Designing a minibinder against a DUF3168 protein

The target is a DUF3168 domain-containing protein from Plesiomonas shigelloides.

Target sequence: MLDIHLKNDAERLTGLPVYPLQRPDDVNECIVYQVVSDFKPDTGLAGVSLITQRYQFKIISPSRVKTIETEKILLQAWEGLAHDKIDGYPVQFIARGGFTEDFDSQDAVWCRSRDFIVTHNEV

Starting binder sequence: GGRRRRRRLLRKFKELFEEYDEEFLEELRRHGVDVDSEDVVEAALRFVEEHPEFSVYRKPLEYIRRNA

Modelled complex:
């Protein structure tokens, strides 16, 4: 499953804990990810194993600068990867996707979200 | 009274920005805002009102004002 490999690689690259969907209540510095959309081409041969998924990585910290630096680390490692591996998992291509930024007044943290569009063979 | 609230405002401002956002603090200083003033939150709110490129900082400043 690609999602666990992206999680493991993000933890290794950033040193931050990474959670699916939602962070624990007491954690104010971490990364949260989710699959936003998922496309499988309807082709007889090539399309059976090929999938493109949009992953959103939301970087959370009381430090805006930390969220910016953390996004840079992920972009430098993942954007433009072609025919390579993430945590030992083969990926065909990774592109930069959408971006949002906000301040969460409930918890007094910055939230910096970057999408990555990942094409891989679902083996 | 008012002096105690103003001290809490400055303290919360420093807790949120001093350790974590030196770039914003430098822009405030460059524009004549005394970041060590007990009036810093109101001065910073006026600054972001006049400089829309820094509007991202309105929410954290309002958070500090509301929670002091």
């Amino acid at each position: 499953m690609l999602d666990i490999h992206l999680k493991n690689d993000a933890e290794r690259l950033t040193g931050l804990p990474v959670y699916p969907l939602q962070r624990p209540d007491d954690v104010n510095e971490c990364i949260v990810y989710q699959v936003v959309s998922d496309f499988k081409p309807d082709t007889g041969l090539a399309g059976v194993s090929l999938i493109t998924q949009r992953y959103q990585f939301k970087i959370i910290s009381p430090s805006r600068v930390k969220t910016i630096e953390t996004e840079k680390i992920l972009l430098q490692a993942w954007e433009g990867l072609a025919h390579d591996k993430i945590d030992g998992y083969p990926v065909q291509f990774i592109a930069r996707g959408g971006f949002t930024e906000d301040f969460d007044s409930q918890d007094a943290v910055w939230c910096r979200s970057r999408d990555f569009i990942v094409t891989h063979n679902e083996v | 009274g008012g002096r105690r609230r103003r001290r809490r405002l400055l303290r919360k401002f420093k807790e949120l920005f001093e350790e974590y956002d030196e770039e914003f603090l430098e822009e405030l200083r460059r524009h004549g805002v005394d970041v060590d003033s007990e009036d810093v939150v109101e001065a910073a709110l006026r600054f972001v009102e006049e400089h829309p490129e820094f509007s991202v900082y309105r929410k954290p400043l309002e958070y500090i004002r509301r929670n002091a």

Every structure and outcome here reflects how a computer model sees the interface, and none comes from an experiment.

Q: The starting binder is the parent sequence, and it has no reliable placement on the target, so its residues have no known partners. What does K59N+R66L, in its fourth helix, do?

A: Predicted affinity falls. The variant sheds two positive charges, but it also lacks a trustworthy pose, so contacts cannot explain the drop.

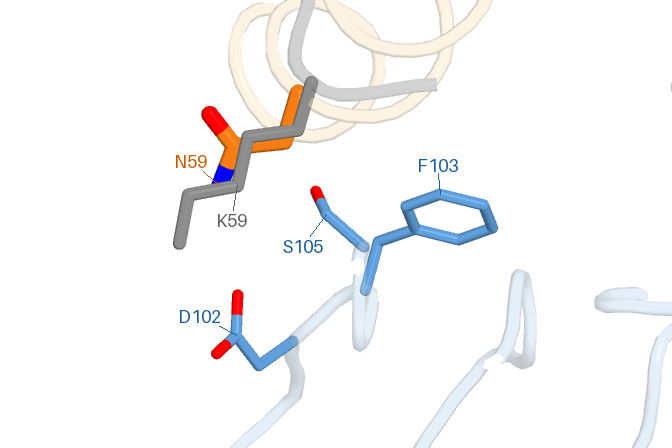
K59N near target D102, F103 and S105, with the old side chain in gray, the new one in orange and target residues in blue. Each close-up shows one of several predicted models, with close polar atoms joined by dashes; only those that persist from model to model count as bonds in the text.

Q: What about V56P, which puts a rigid ring in place of a branched side chain in the same helix?

A: Predicted affinity holds about level, and the binder's position stays uncertain. The parent sequence is kept.

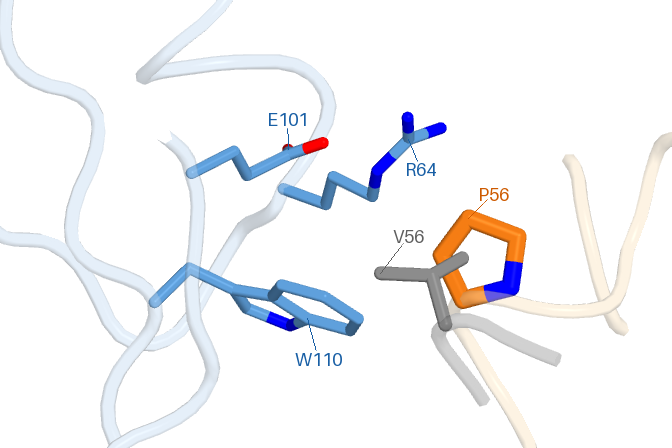
V56P beside target R64, E101 and W110.

Q: How does L16Y+V56N fare, with an aromatic ring in the first helix and a polar amide in the fourth?

A: There is little change in predicted affinity. Neither new side chain can be assigned a partner, and neither is retained.

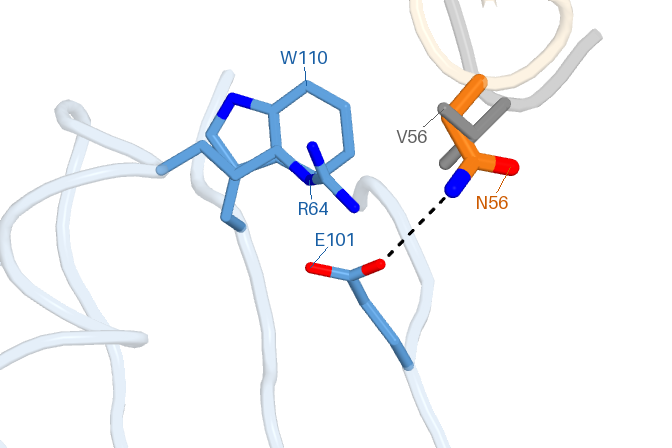
V56N beside target R64, E101 and W110.

Q: L16W+P60F brings large aromatic groups into both of those helices. What follows?

A: Predicted affinity falls. The complex remains ill defined, and the effects of the two mutations cannot be separated.

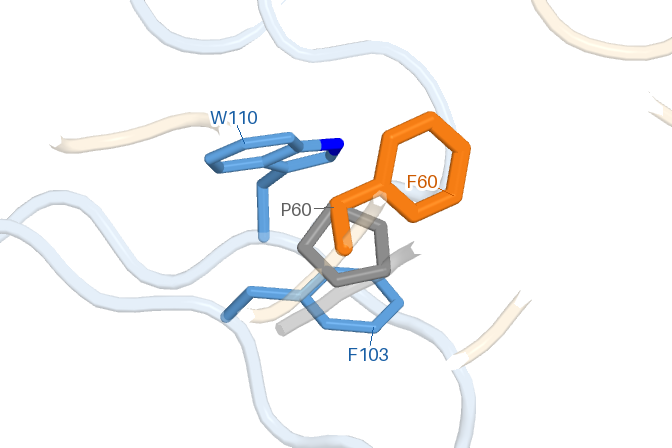
P60F with target F103 and W110.

Q: And P60W alone, exchanging that compact proline for the largest side chain?

A: This lowers predicted affinity. The loss belongs to position 60, although without a dependable pose its cause is unclear.

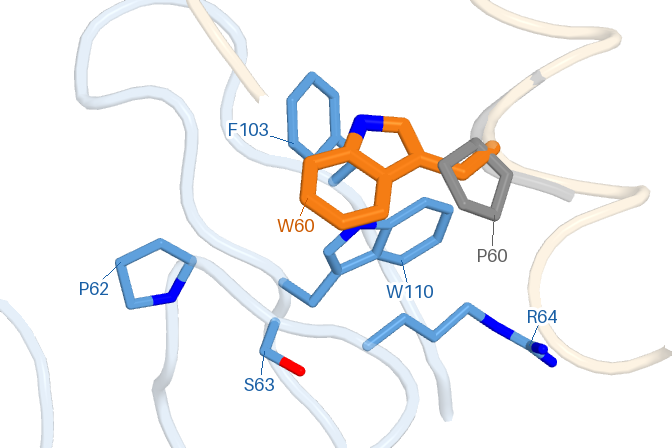
P60W near target P62, S63, R64, F103 and W110, with the old binder laid onto the new pose.

Q: Y57W+Y63K enlarges one tyrosine of the fourth helix and turns another into a flexible, charged lysine. Which way does it go?

A: Predicted affinity falls. Once more no credible binding arrangement emerges to show which mutation is responsible.

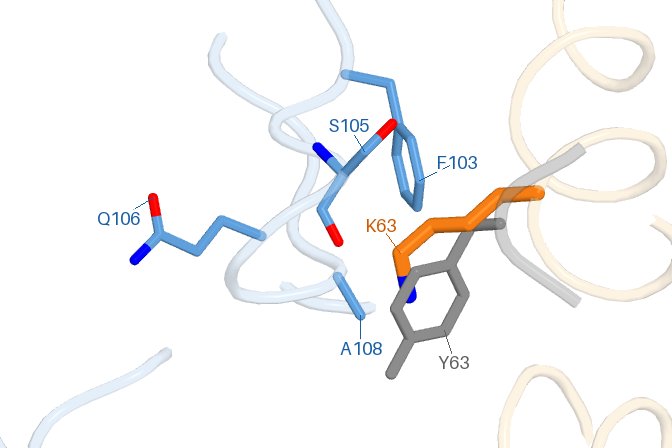
Y63K near target F103, S105, Q106 and A108.

Q: What happens with smaller residues, in L16S+P60G?

A: The variant drops in predicted affinity and has no settled pose. Phenylalanine, tryptophan and glycine at position 60 have all accompanied a fall, suggesting that proline suits this spot, though only tryptophan is tested alone.

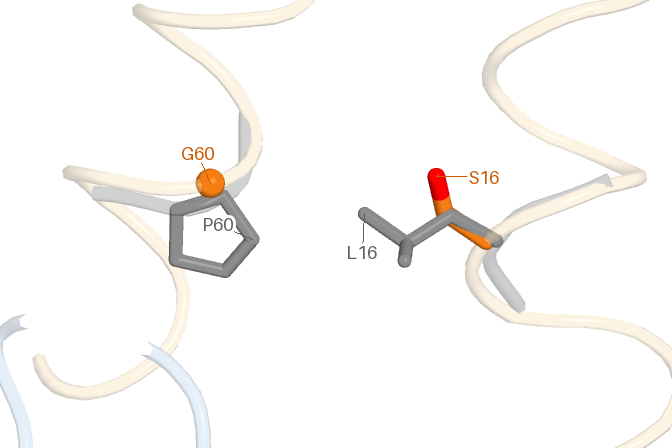
P60G and L16S, with the old binder laid onto the new pose and no target residue close enough to draw.

Q: L16F+D21N puts a phenyl ring in the first helix and neutralizes an aspartate in the loop after it. Neither old residue has an assignable contact. What is the result?

A: Predicted affinity rises sharply, and the binder takes up a well-defined pose. F16 rests against target F103, while N21 hydrogen bonds to target W110 and to the backbone of target P62 and R64. The ring plausibly supplies nonpolar packing, and the amide, unlike a charged aspartate, can both donate and accept hydrogen bonds. The pair shares the credit, and this variant becomes the parent sequence.

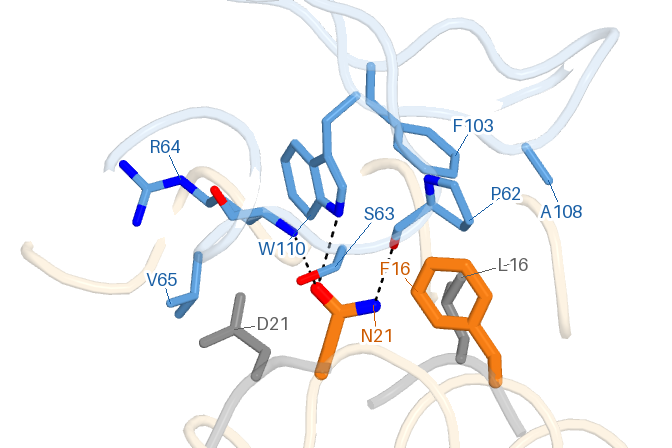
D21N and L16F with target P62, S63, R64, V65, F103, A108 and W110.

Q: Binder N21 makes those hydrogen bonds, and K59 forms a salt bridge with target D102 while lying against target F103. What does N21T+K59F do?

A: Predicted affinity falls steeply, and the defined pose disappears. Threonine probably cannot reproduce the reach and bonding pattern of the amide, and phenylalanine cannot form a salt bridge. Either loss, or both, could be responsible.

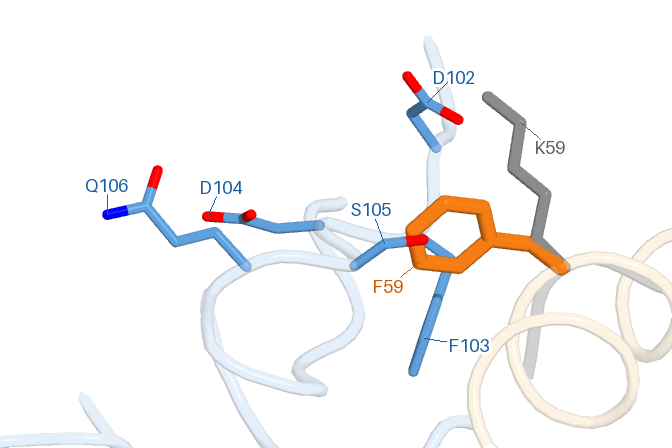
K59F near target D102, F103, D104, S105 and Q106, with the variant laid onto the earlier design's pose.

Q: Binder E19, in the first helix, has no lasting contact with the target, while V56 lies against target R64 and W110. How does E19R+V56P compare?

A: Predicted affinity rises, and both mutations join the parent sequence. R19 stays out of steady contact, and P56 keeps the valine's partners, so contacts offer no clear reason. Proline may stiffen the local backbone, or the charge reversal may suit a target with several acidic residues near the site. V56P alone makes no real difference in the starting binder, but that binder has no defined pose, so the credit here remains open.

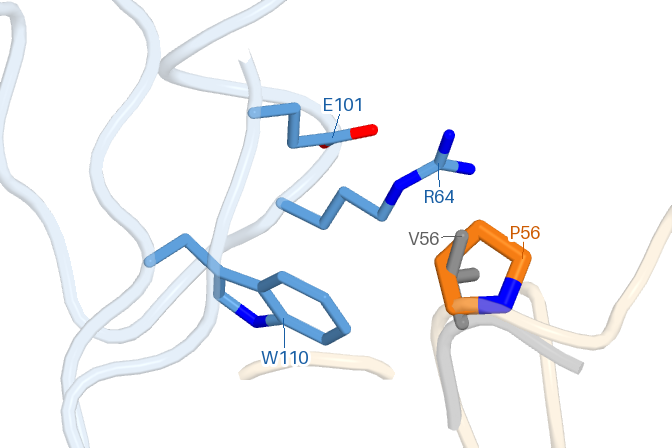
V56P against target R64, E101 and W110.

Q: Neither L9 in the binder's first helix nor E22 in its second touches the target consistently. What comes of L9E+E22P?

A: The pair raises predicted affinity and is carried forward. The new residues also remain out of steady contact, so any benefit is probably indirect. Position 22 opens its helix, where proline is often comfortable, and it might brace the neighboring N21.

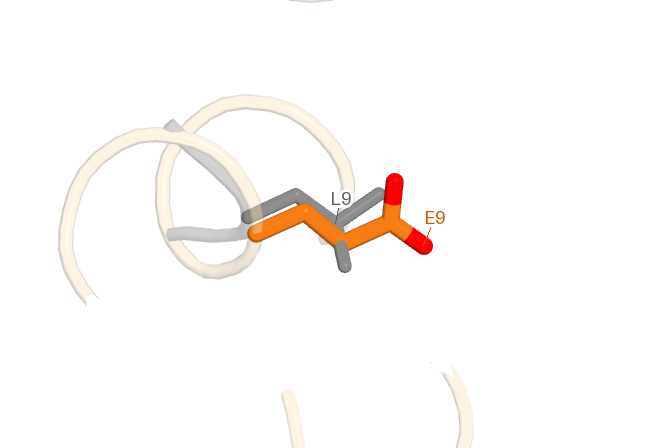
L9E, with no target residue close enough to draw.

Q: Binder F16 sits against target F103, and P56 against target R64 and W110. What if both become leucine, in F16L+P56L?

A: Predicted affinity falls. L16 only grazes target P62 and F103, and L56 keeps W110 but loses R64. Binder Y57 also lets go of target R64, while Y20 gains packing against target S63. Being hydrophobic appears insufficient at these sites, and shape probably matters, although the two mutations are not tested apart.

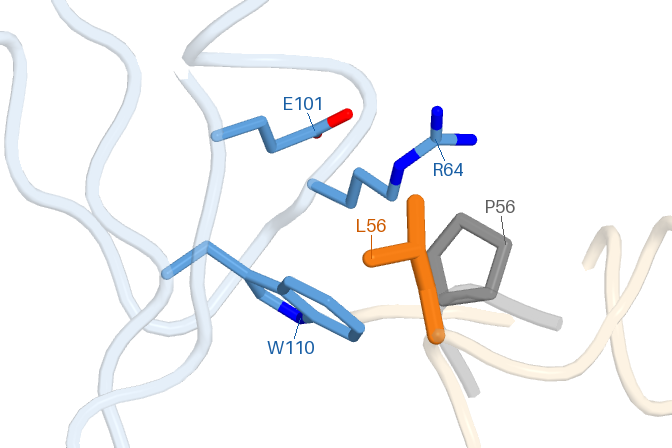
P56L beside target R64, E101 and W110.

Q: K12, in the binder's first helix, has no regular partner on the target. What does K12L do?

A: Predicted affinity is essentially unchanged. Leucine finds no partner either, so the added nonpolar surface seems to go unused. The parent sequence keeps its lysine.

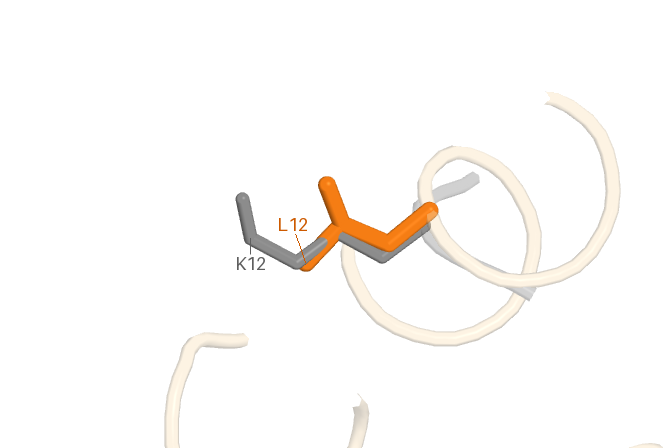
K12L, with no target residue within drawing range.

Q: Binder E9 makes no steady contact, whereas N21 hydrogen bonds to target W110 and the backbone of P62 and R64. How does E9R+N21G fare?

A: Predicted affinity falls. Neither R9 nor G21 engages the target steadily, and new packing of binder Y63 against target F103 does not make up the difference. Losing the amide's hydrogen bonds is the likeliest cause, consistent with the earlier threonine variant, though the charge reversal at position 9 may contribute.

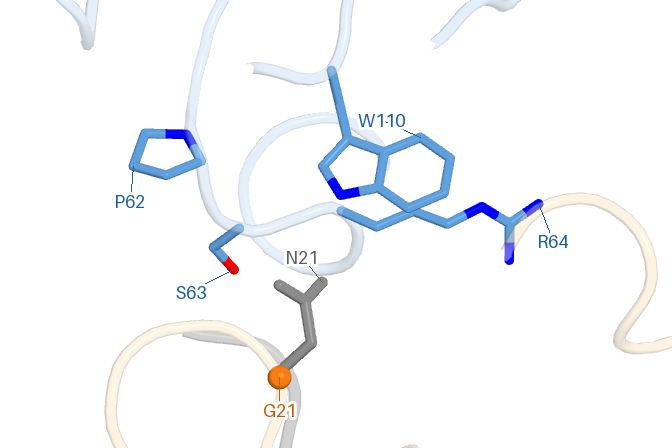
N21G near target P62, S63, R64 and W110.

Q: Binder I64 lies in the fourth helix without a persistent target contact. What is the effect of I64V, which removes one carbon?

A: Predicted affinity rises, and the variant becomes the parent sequence. V64 has no steady contact itself, but neighboring binder Y63 trades packing on target S105 for packing on F103. The smaller side chain may let the helix settle so that the two aromatic rings meet. That contact also appears in the preceding variant, so by itself it guarantees no gain.

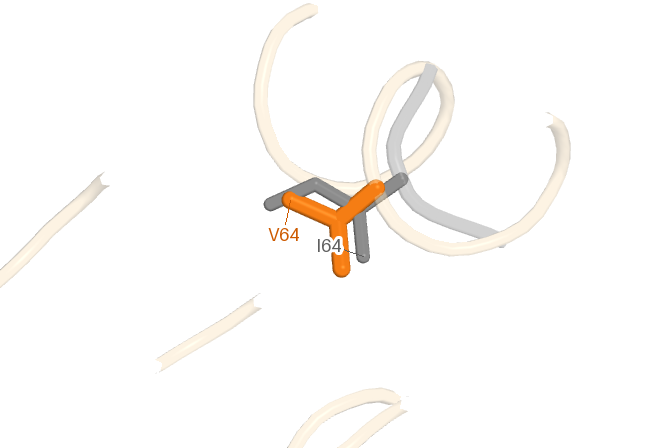
I64V, with no target residue near enough to show.

Q: In the same helix, Y57 lies against target R64 and W110, and R66 just brushes target S105. What about Y57W+R66N?

A: Predicted affinity stays about where it is, and the parent sequence stands. W57 retains the tyrosine's partners, and N66 has no steady contact. Unless the two effects cancel, the larger ring seems to add little and the arginine seems dispensable.

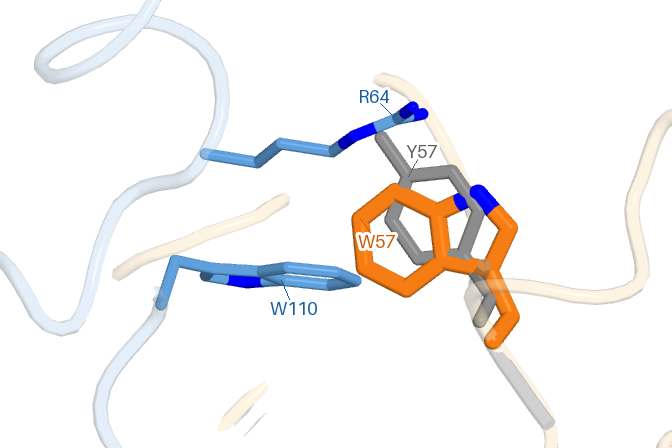
Y57W against target R64 and W110.

The best design overall carries L9E+L16F+E19R+D21N+E22P+V56P+I64V. Its predicted affinity is far above that of the starting binder, and its interface is modelled with confidence.

Final binder sequence: GGRRRRRRELRKFKEFFERYNPEFLEELRRHGVDVDSEDVVEAALRFVEEHPEFSPYRKPLEYVRRNA

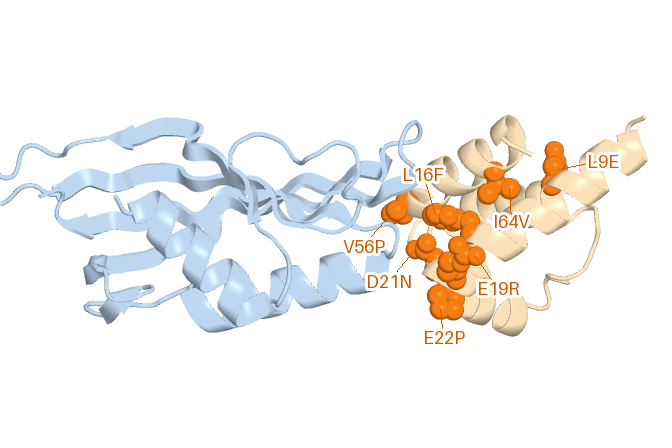
The whole final complex, with the target in pale blue, the binder in pale orange and side chains that differ from the start as orange spheres.

The predictions favor a binder that covers two aromatic residues on the target's strands, F103 and W110, and hydrogen bonds to the nearby stretch from P62 to R64. Phenylalanine at binder position 16 meets F103, and asparagine at 21 bonds to W110 and the target backbone. Beside them, binder Y20 packs against target P62 and hydrogen bonds through its backbone to S63, while binder E23 lies against target V65.

The binder's fourth helix supplies the rest. A compact proline at 56 and an aromatic ring at 57, tyrosine or apparently tryptophan, cover target R64 and W110. Lysine at 59 offers a positive charge to target D102 and packing to F103. Proline at 60 touches both F103 and W110, and tyrosine at 63 meets target F103 and A108. Positions without direct contact count too: the predictions prefer valine to isoleucine at 64 and favor the E9 and P22 pair.

They argue against giving up the amide at 21 or the charge at 59, using leucine at 16 and 56, or replacing P60 with a bulky aromatic or glycine. Most of these warnings come from paired mutations, so they are firmer about the combinations than about any single residue.